# Side-chain swaps in a nanobody against a bacterial HEAT repeat domain-containing protein

Target, a HEAT repeat domain-containing protein from bacteria: MKQSKQPEGLISVLLDSTAEFGDRHDAAMDLAAYDEPAAEQALLRIALDMSSDGELADEAGHSLWETWRRKGRHDADLVARMHPEARKFFEKPSLS

Starting nanobody (both chains are numbered sequentially): EVQLVESGGGLVQPGGSLRLSCAASGRIYRIKTMGWYRQAPGKGRELVAGINTGSGSTGYADSVKGRFTISRDNAKNTLYLQMNSLRPEDTAVYYCAFARRDVSFYEDRLYNYWGQGTLVTVSS

Folding the sequences together gives this model.
Amino acid sequence: MKQSKQPEGLISVLLDSTAEFGDRHDAAMDLAAYDEPAAEQALLRIALDMSSDGELADEAGHSLWETWRRKGRHDADLVARMHPEARKFFEKPSLS
Amino acid sequence: EVQLVESGGGLVQPGGSLRLSCAASGRIYRIKTMGWYRQAPGKGRELVAGINTGSGSTGYADSVKGRFTISRDNAKNTLYLQMNSLRPEDTAVYYCAFARRDVSFYEDRLYNYWGQGTLVTVSS
């Protein structure tokens, strides 16, 4: 098996439906550290799929929020299409 | 689906003490930040105390410093709030919340699990 450079290895785990849930969860979280378009695209594939596991969509949404904040990216249309568990990270804070 | 459950609330005289507990109804995967929040009638929800599970670093709202202590049981993912020298202005519904990531205690939308709340009433 060839050794993958990150984020390729994390993307592979995230998109592998046969991988253990904990590993997929960690991959979604760790992808927040990467600005490469492929990392964002992998997170979006999870976040835009309404059939995604809710906790995995939650993790992908959190990572998208972190990377978009860092990049100054905004995309209301994509946010509106997200799984509800991913979309919640783009809502306003409730603490006053 | 995991739920956080608070306990230990009730009616207490000014100057009294209460200890709140917060436990999960099931297994929680990896928790990095925990906090207590409160909401008095007609007011917004506010931070009371927070703790980072890795560093052990804590933070408190100015109104409770020296009177309240946040702590946790590492083995059980149980969070506690010891409330001493209680005052009528501490009357509120108290909520616990956990986040899987290291987040600011003030960014409530980043917390993944929330309790239903426990009422604390401080009245003479």
């Amino acid at each position: 098996m060839k050794q993958s450079k990150q984020p390729e290895g994390l993307i592979s785990v995230l998109l592998d439906s046969t991988a253990e849930f904990g590993d997929r969860h960690d991959a979604a979280m760790d992808l927040a550290a990467y600005d490469e378009p492929a990392a964002e695209q992998a997170l979006l594939r999870i976040a835009l799929d309404m059939s995604s596991d809710g906790e995995l969509a939650d993790e992908a949404g959190h990572s998208l929020w972190e990377t978009w904040r860092r990049k100054g990216r905004h995309d209301a249309d994509l946010v509106a299409r997200m799984h509800p568990e991913a979309r919640k990270f783009f809502e306003k804070p409730s603490l006053s | 689906e995991v739920q956080l459950v608070e306990s230990g609330g009730g009616l207490v005289q000014p100057g009294g003490s209460l200890r709140l507990s917060c436990a999960a109804s099931g297994r929680i995967y990896r928790i990095k930040t925990m906090g207590w929040y409160r909401q008095a009638p007609g007011k917004g929800r506010e931070l009371v105390a927070g703790i980072n599970t890795g560093s052990g670093s804590t933070g408190y709202a100015d109104s409770v410093k020296g009177r309240f202590t946040i702590s946790r049981d590492n083995a059980k993912n149980t969070l506690y709030l010891q409330m001493n020298s209680l005052r009528p202005e501490d009357t509120a519904v108290y909520y616990c919340a956990f986040a899987r990531r290291d987040v600011s205690f003030y960014e409530d939308r980043l917390y993944n699990y929330w309790g239903q709340g426990t009422l604390v009433t401080v009245s003479s």

All structures here are computed, so every effect on binding is a prediction rather than a measurement.

Design 1. N112T, computed against the starting nanobody, is positive for binding. The binder's Asn112, in CDR3, hydrogen-bonds to the target's Asp58. Threonine keeps that bond and also rests against Asp58, so its compact, branched shape may fit better. Elsewhere, the binder's Arg100 trades its salt bridge with Asp58 for links to the target's His25 and Asp26, and the binder's Arg30 gains a salt bridge to the target's Asp30. This variant becomes the working design.

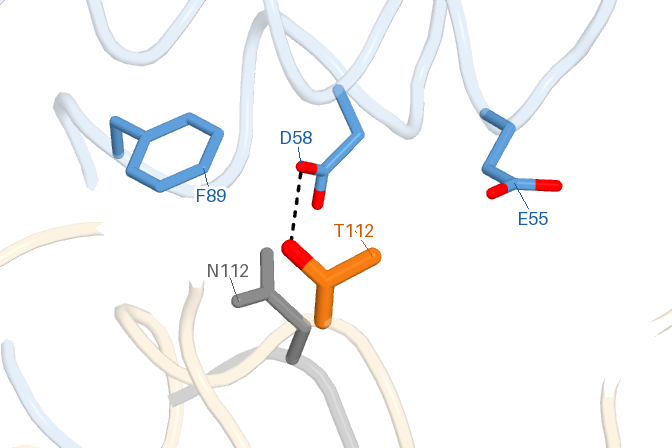
N112T beside the target's Glu55, Asp58 and Phe89, with the old side chain gray, the new one orange and target residues blue. Here and below, any dashes link polar atoms that lie close in one sampled model; some don't hold up in repeat predictions, and the text doesn't count them.

Design 2. With R100L, the binder is predicted to hold the target far more loosely. Arg100 of CDR3 lies against the target's His25 and Met29, hydrogen-bonds to His25, and forms salt bridges with Asp26 and Glu59. The leucine variant has no reliable docked structure. Leucine is hydrophobic and uncharged, and probably cannot satisfy this acidic patch. The swap is dropped.

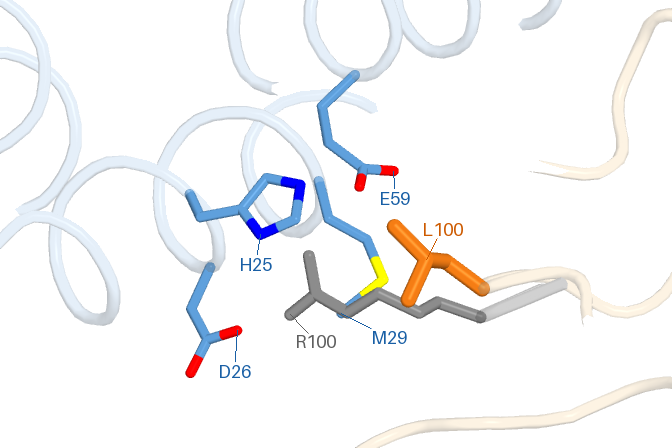
R100L laid onto the working design's pose, near the target's His25, Asp26, Met29 and Glu59.

Design 3. For D108E with R109E, the predicted outcome is a large loss of affinity. In CDR3, Asp108 only grazes the target's Ser94, while Arg109 leans on Phe89 and hydrogen-bonds to its backbone. The variant cannot be placed with confidence. Glutamate cannot donate that bond, and it brings negative charge toward an acidic target, but the effects of the two swaps cannot be separated. Neither is kept.

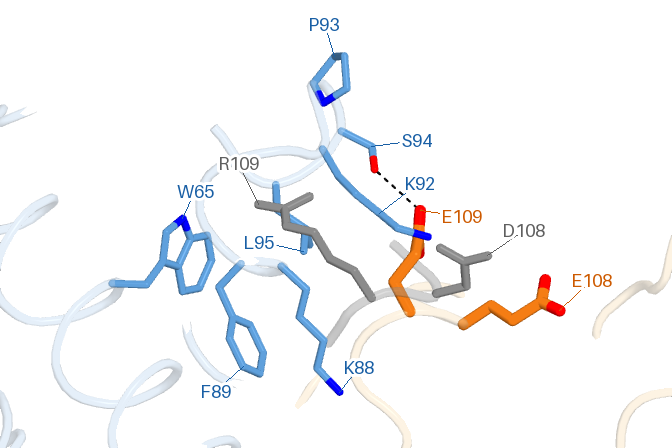
D108E and R109E near the target's Trp65, Phe89, Pro93, Ser94 and Leu95.

Design 4. Y113D, modeled against the working design, is strongly negative for binding. Tyr113 of CDR3 both touches the target's Glu55 and hydrogen-bonds to it. With aspartate, no dependable complex emerges. The shorter side chain likely loses the reach of the tyrosine and sets one negative charge near another. Tyr113 stays.

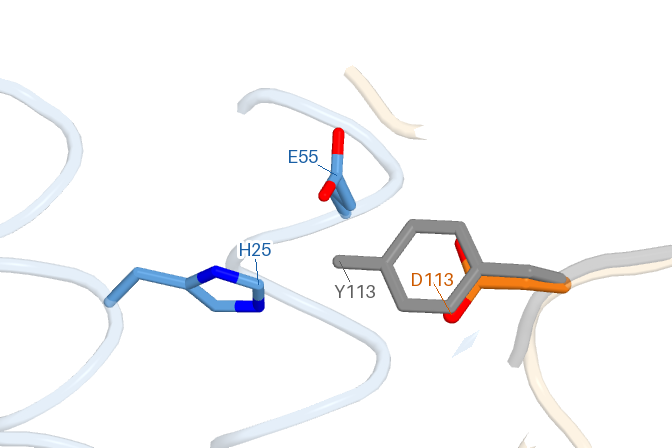
Y113D overlaid on the working design's pose, with the target's His25 and Glu55.

Design 5. Once R101Y is in place, the binder is expected to bind much more weakly. Arg101 of CDR3 lies along the target's Met29, His62 and Ser63, pairs its charge with Glu59 and Glu66, and hydrogen-bonds to Ser63 and the Glu59 backbone. The tyrosine variant finds no convincing pose. A rigid, neutral ring seems a poor substitute for a flexible cation that donates hydrogen bonds in several directions. Arginine is retained.

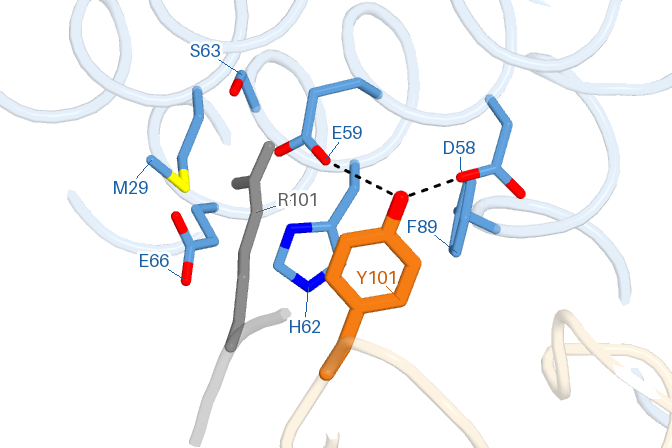
R101Y among the target's Met29, Glu59, His62, Ser63 and Glu66.

Design 6. Pairing R109F with Y113L gives a steep predicted drop in affinity, and the binding position becomes uncertain. Neither new side chain can form a hydrogen bond, so the binder gives up the means of linking position 109 to the target's Phe89 backbone and position 113 to Glu55. Either loss could be responsible, and both swaps are discarded.

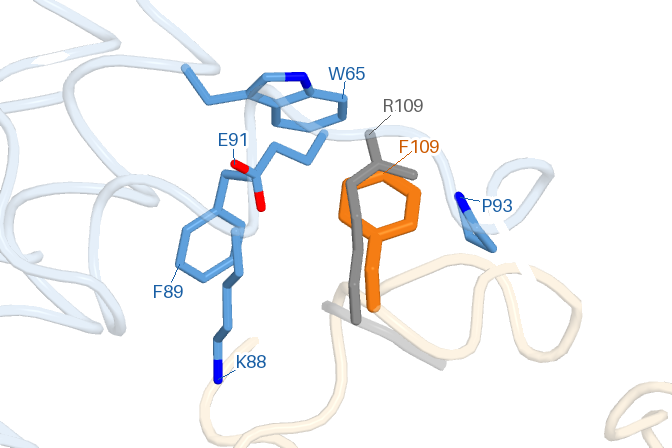
R109F near the target's Trp65, Lys88, Phe89, Glu91 and Pro93.

Design 7. Computed against the working design, F105S is essentially flat for binding. Position 105 is in CDR3, yet neither phenylalanine nor serine makes lasting contact with the target. Nearby, the binder's Arg101 settles against the target's Glu66, while Arg109 stops resting on Phe89. The aromatic ring appears to add little, and the working design is unchanged.

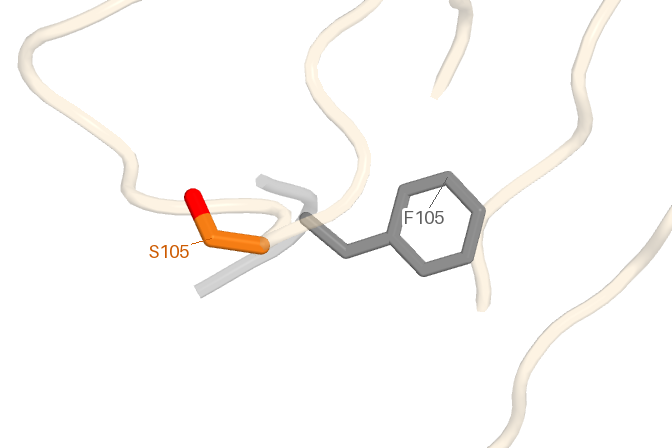
F105S, with no target residue close enough to draw.

Design 8. With R30W, the binder is predicted to bind more loosely. The binder's Arg30, in CDR1, lies against the target's Asp26 and Met29 and forms salt bridges with its Asp26 and Asp30. Tryptophan keeps no stable contact at all. Its large surface apparently does not replace a positive charge beside these acids. The swap is set aside.

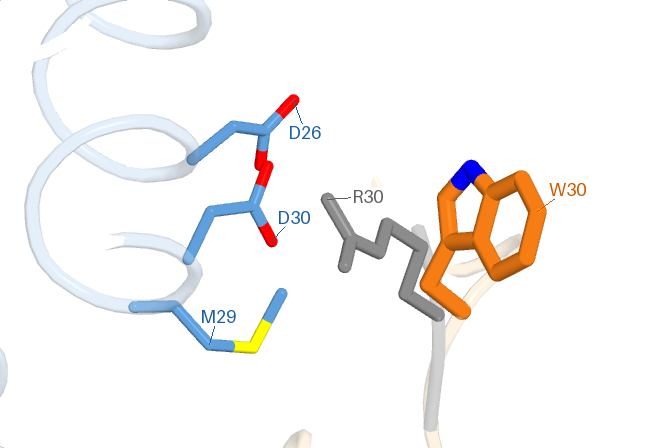
R30W beside the target's Asp26, Met29 and Asp30.

Design 9. For R100G, the predicted outcome is a loss of affinity. Glycine gives up the arginine's links to the target's His25, Asp26 and Glu59, and only brushes Met29. The binder's Tyr29 gains contact with the target's Phe21, Gly22 and His25, but the design still falls short. Glycine costs less than leucine did, perhaps because it removes the charge without putting a hydrophobic group among the acids. It is not kept.

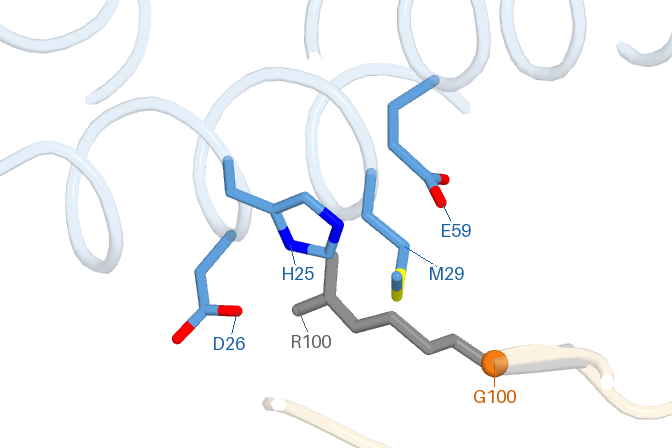
R100G near the target's His25, Asp26, Met29 and Glu59.

Design 10. F105M leaves computed binding about level with the working design. Methionine, like phenylalanine and serine, has no persistent partner on the target. Aromatic, small polar and flexible hydrophobic side chains all fare alike, which suggests that binder position 105 lies outside the binding surface. Phe105 remains.

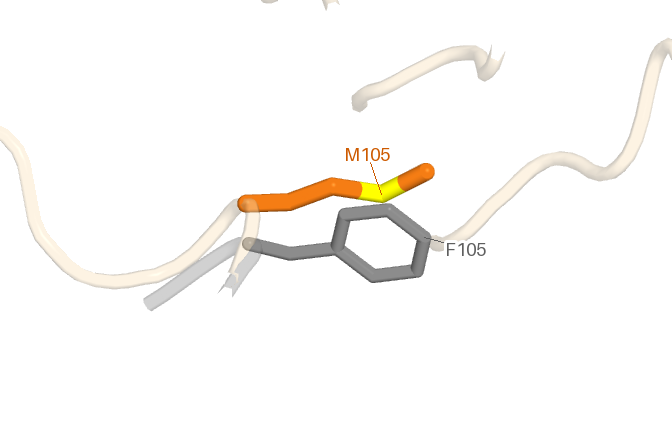
F105M, with no target residue within drawing range.

Design 11. Once R109N is made, the binder is predicted to bind far more tightly. Arg109 touches the target's Phe89 and bonds to its backbone. Asparagine hydrogen-bonds to the backbone of both Phe89 and Glu91, and rests against Pro93. A short amide, able to donate and accept, seems to let CDR3 sit snugly against the target's C-terminal loop. The framework joins in: the binder's Gly44 and Arg45 use their backbones to bond with the target's Ser96, and Arg45 touches Leu95. The binder's Leu110 loses contact with the target's His62. This is the new working design.

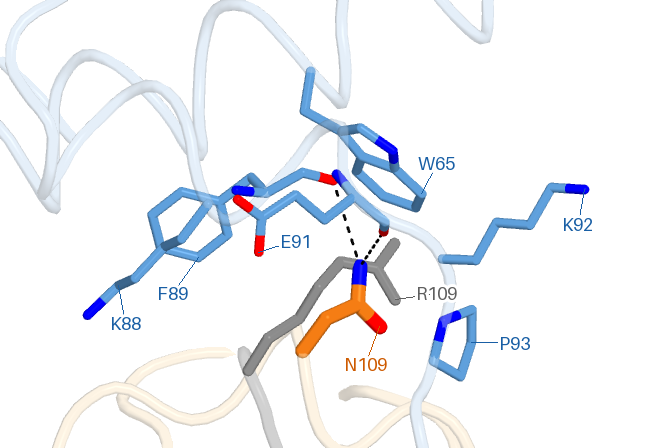
R109N beside the target's Trp65, Phe89, Glu91, Lys92 and Pro93.

Design 12. For T112D with Y113N, the prediction is a large loss of affinity. The binder's Thr112 and Tyr113 hydrogen-bond to the target's Asp58 and Glu55, respectively, and the variant has no trustworthy pose. Aspartate would be expected to repel Asp58, and asparagine may be too short to reach Glu55. The blame cannot be divided between them, and neither is carried forward.

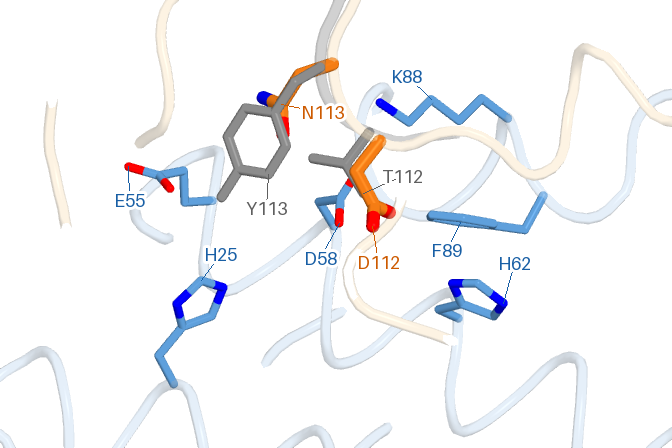
T112D and Y113N laid onto the working design's pose, near the target's His25, Glu55, Asp58 and His62.

Design 13. N109G, computed against the working design, is strongly negative for binding. Glycine removes the amide that bonds to the target's Phe89 and Glu91 backbone, along with the surface that meets Pro93, and the complex is no longer well defined. The benefit of asparagine therefore seems to involve its own contacts, beyond simply removing the bulk of arginine. Asn109 stays.

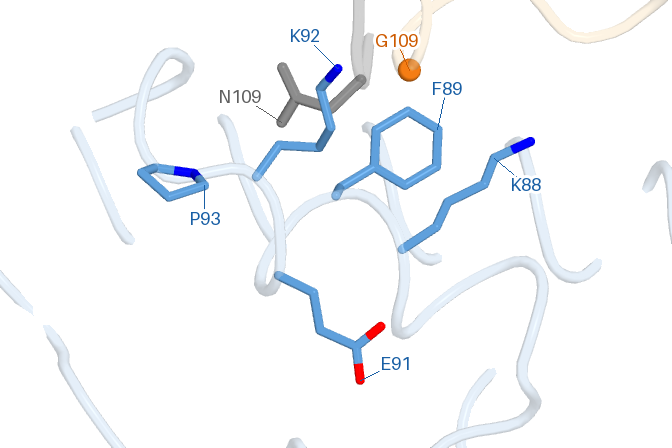
N109G near the target's Lys88, Phe89, Glu91 and Pro93.

Design 14. With R101Y, now on the Asn109 background, the binder is again expected to bind far more loosely. Arg101 still bridges the target's Glu59 and Glu66 and bonds to Ser63, and tyrosine again yields no credible placement. Better contacts at the target's C-terminal loop apparently cannot make up for this network. The swap is dropped.

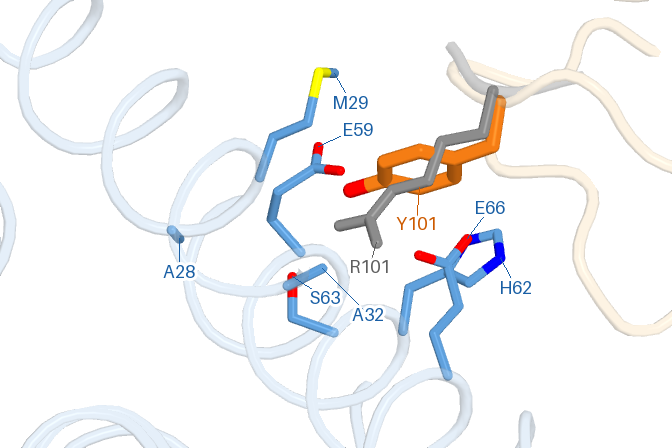
R101Y superposed on the working design's pose, with the target's Met29, Glu59, His62, Ser63 and Glu66.

Design 15. For R27K, the predicted outcome is no appreciable change in affinity. Neither arginine nor lysine at this CDR1 position holds on to the target. The swap also preserves the charge, so it says little about what else the position would tolerate. The working design keeps Arg27.

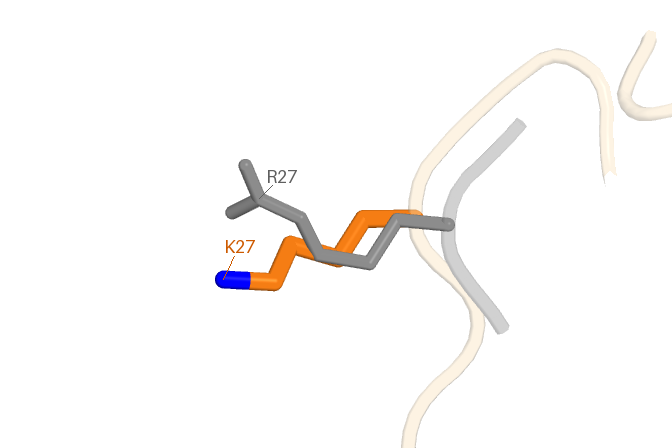
R27K, with no target residue near enough to show.

Design 16. R100K together with Y111F is positive for computed binding. Arg100 forms salt bridges with the target's Asp26 and Glu59. Lysine instead pairs with Glu55, Asp58 and Glu59, and hydrogen-bonds to His25 and the Glu55 backbone. Also in CDR3, Tyr111 only skims the target's Lys88, and phenylalanine has no regular contact. Elsewhere, the binder's Arg30 shifts from the target's Asp30 to Glu59, its Glu107 pairs with the target's Arg69, and its Tyr29 meets Phe21, while Gly44 loses its bond to Ser96. Lysine's fit among the acids is a plausible explanation, but neither swap is tested alone. Both enter the working design.

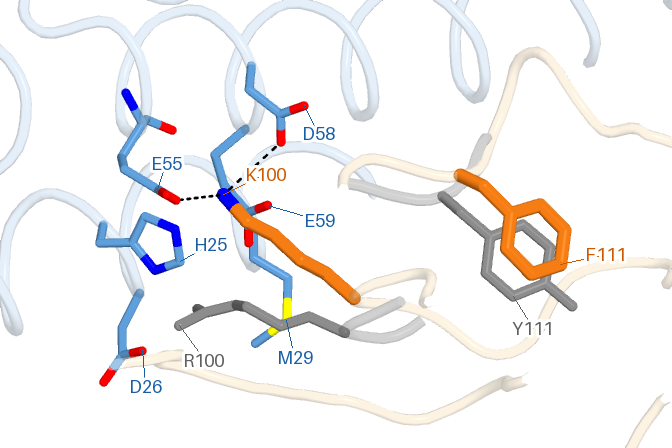
R100K and Y111F, with the target's His25, Asp26, Glu55, Asp58 and Glu59.

Design 17. Once N109E is introduced, the binder is predicted to bind much more loosely. The asparagine's contacts with the target's Phe89, Glu91 and Pro93 give way to an unresolved binding mode. Glutamate is longer, negatively charged and unable to donate to backbone carbonyls. This fits the pattern at binder position 109, where only the hydrogen-bond donors arginine and asparagine support a confident complex. The swap is discarded.

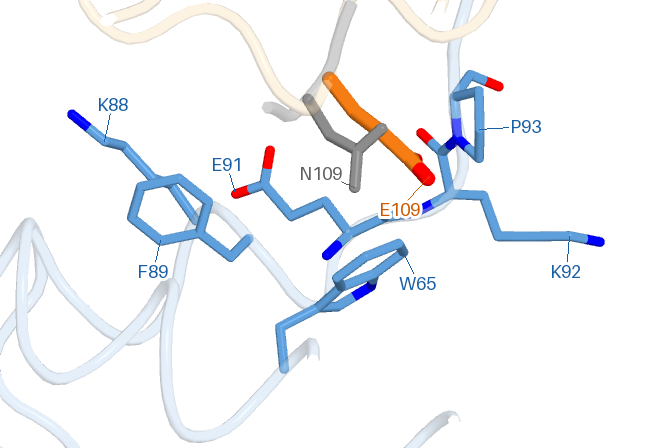
N109E laid onto the working design's pose, near the target's Trp65, Phe89, Glu91 and Pro93.

Design 18. For R30H with R101E, the predicted outcome is a severe loss of affinity, with no reliable model of the complex. Both binder arginines touch the target's Met29 and pair with Glu59, and Arg101 also pairs with Glu66. Histidine is shorter and mostly neutral, while glutamate would put a negative charge between acids. That reversal looks especially costly, though its share is not isolated. Neither swap is kept.

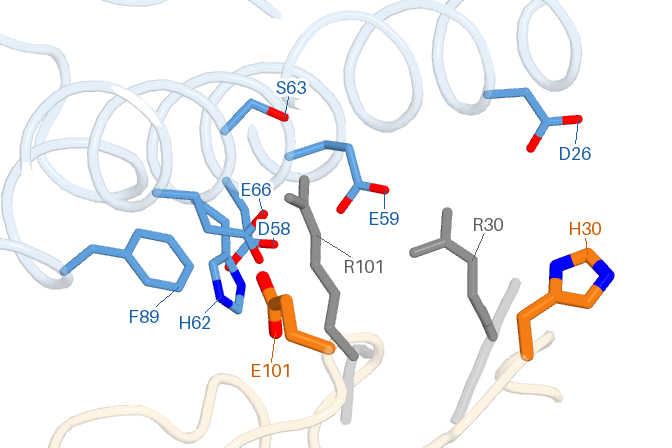
R30H and R101E overlaid on the working design's pose, near the target's Asp26, Glu59, His62, Ser63 and Glu66.

Design 19. T112Y, modeled against the working design, is strongly negative for binding. Threonine touches and hydrogen-bonds to the target's Asp58. Tyrosine spreads across Gly54, Glu55, Asp58 and Glu85 and bonds to the Glu55 backbone, but loses the bond to Asp58. Distant contacts vanish too: binder Tyr29 with target Phe21, Arg30 with Glu59, and Arg45 with Leu95. The bulky ring may nudge the whole binder out of position, a reminder that more local contact need not improve an interface. Thr112 stays.

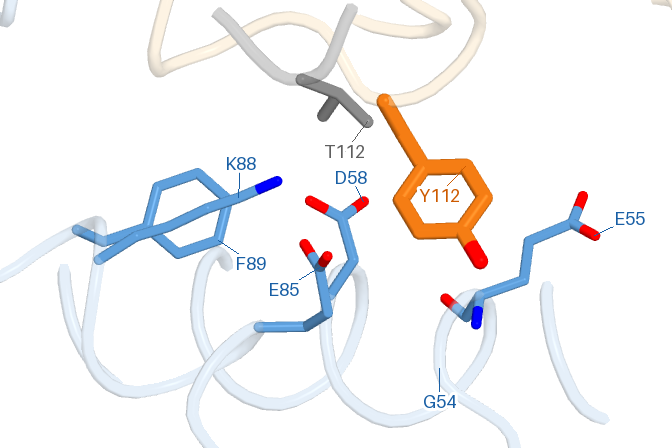
T112Y among the target's Gly54, Glu55, Asp58 and Glu85.

The best design overall is Design 16, which carries N112T, R109N, R100K and Y111F. It has a confidently modeled interface and is predicted to bind far better than the starting nanobody.

Final sequence: EVQLVESGGGLVQPGGSLRLSCAASGRIYRIKTMGWYRQAPGKGRELVAGINTGSGSTGYADSVKGRFTISRDNAKNTLYLQMNSLRPEDTAVYYCAFAKRDVSFYEDNLFTYWGQGTLVTVSS

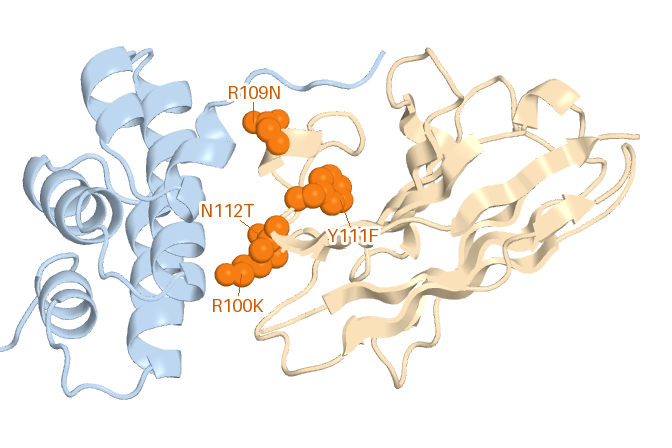
The whole final complex, with the target pale blue, the binder pale orange and side chains that differ from the start as orange spheres.

The predictions favor a binder that meets this target's acidic helices with positive charge. Arg101 spans the target's Glu59 and Glu66, Lys100 sits among Glu55, Asp58 and Glu59, and Arg30 adds support at Met29 and Glu59. Beside them, the models prefer neutral hydrogen-bond donors: a compact threonine at binder position 112 for the target's Asp58, and a long tyrosine at 113 for Glu55.

At the target's C-terminal loop, the predictions favor asparagine at binder position 109, bonded to the backbone of Phe89 and Glu91. This is the largest predicted gain from a single swap. The final model also places the binder's Asp108 along the target's Pro93 to Leu95, framework residues Tyr37 and Arg45 against Leu95, Leu110 against Trp65, Glu107 against Arg69, and Tyr29 against Phe21 and His25, though none of these binder residues is varied alone.

The predictions argue against removing the positive charge at binder positions 30, 100 or 101, placing an acid at 109 or 113, reducing 109 to glycine, or putting a bulky ring at 112. Positions 27 and 105 stay clear of the target, and the swaps tried there leave predicted binding about the same.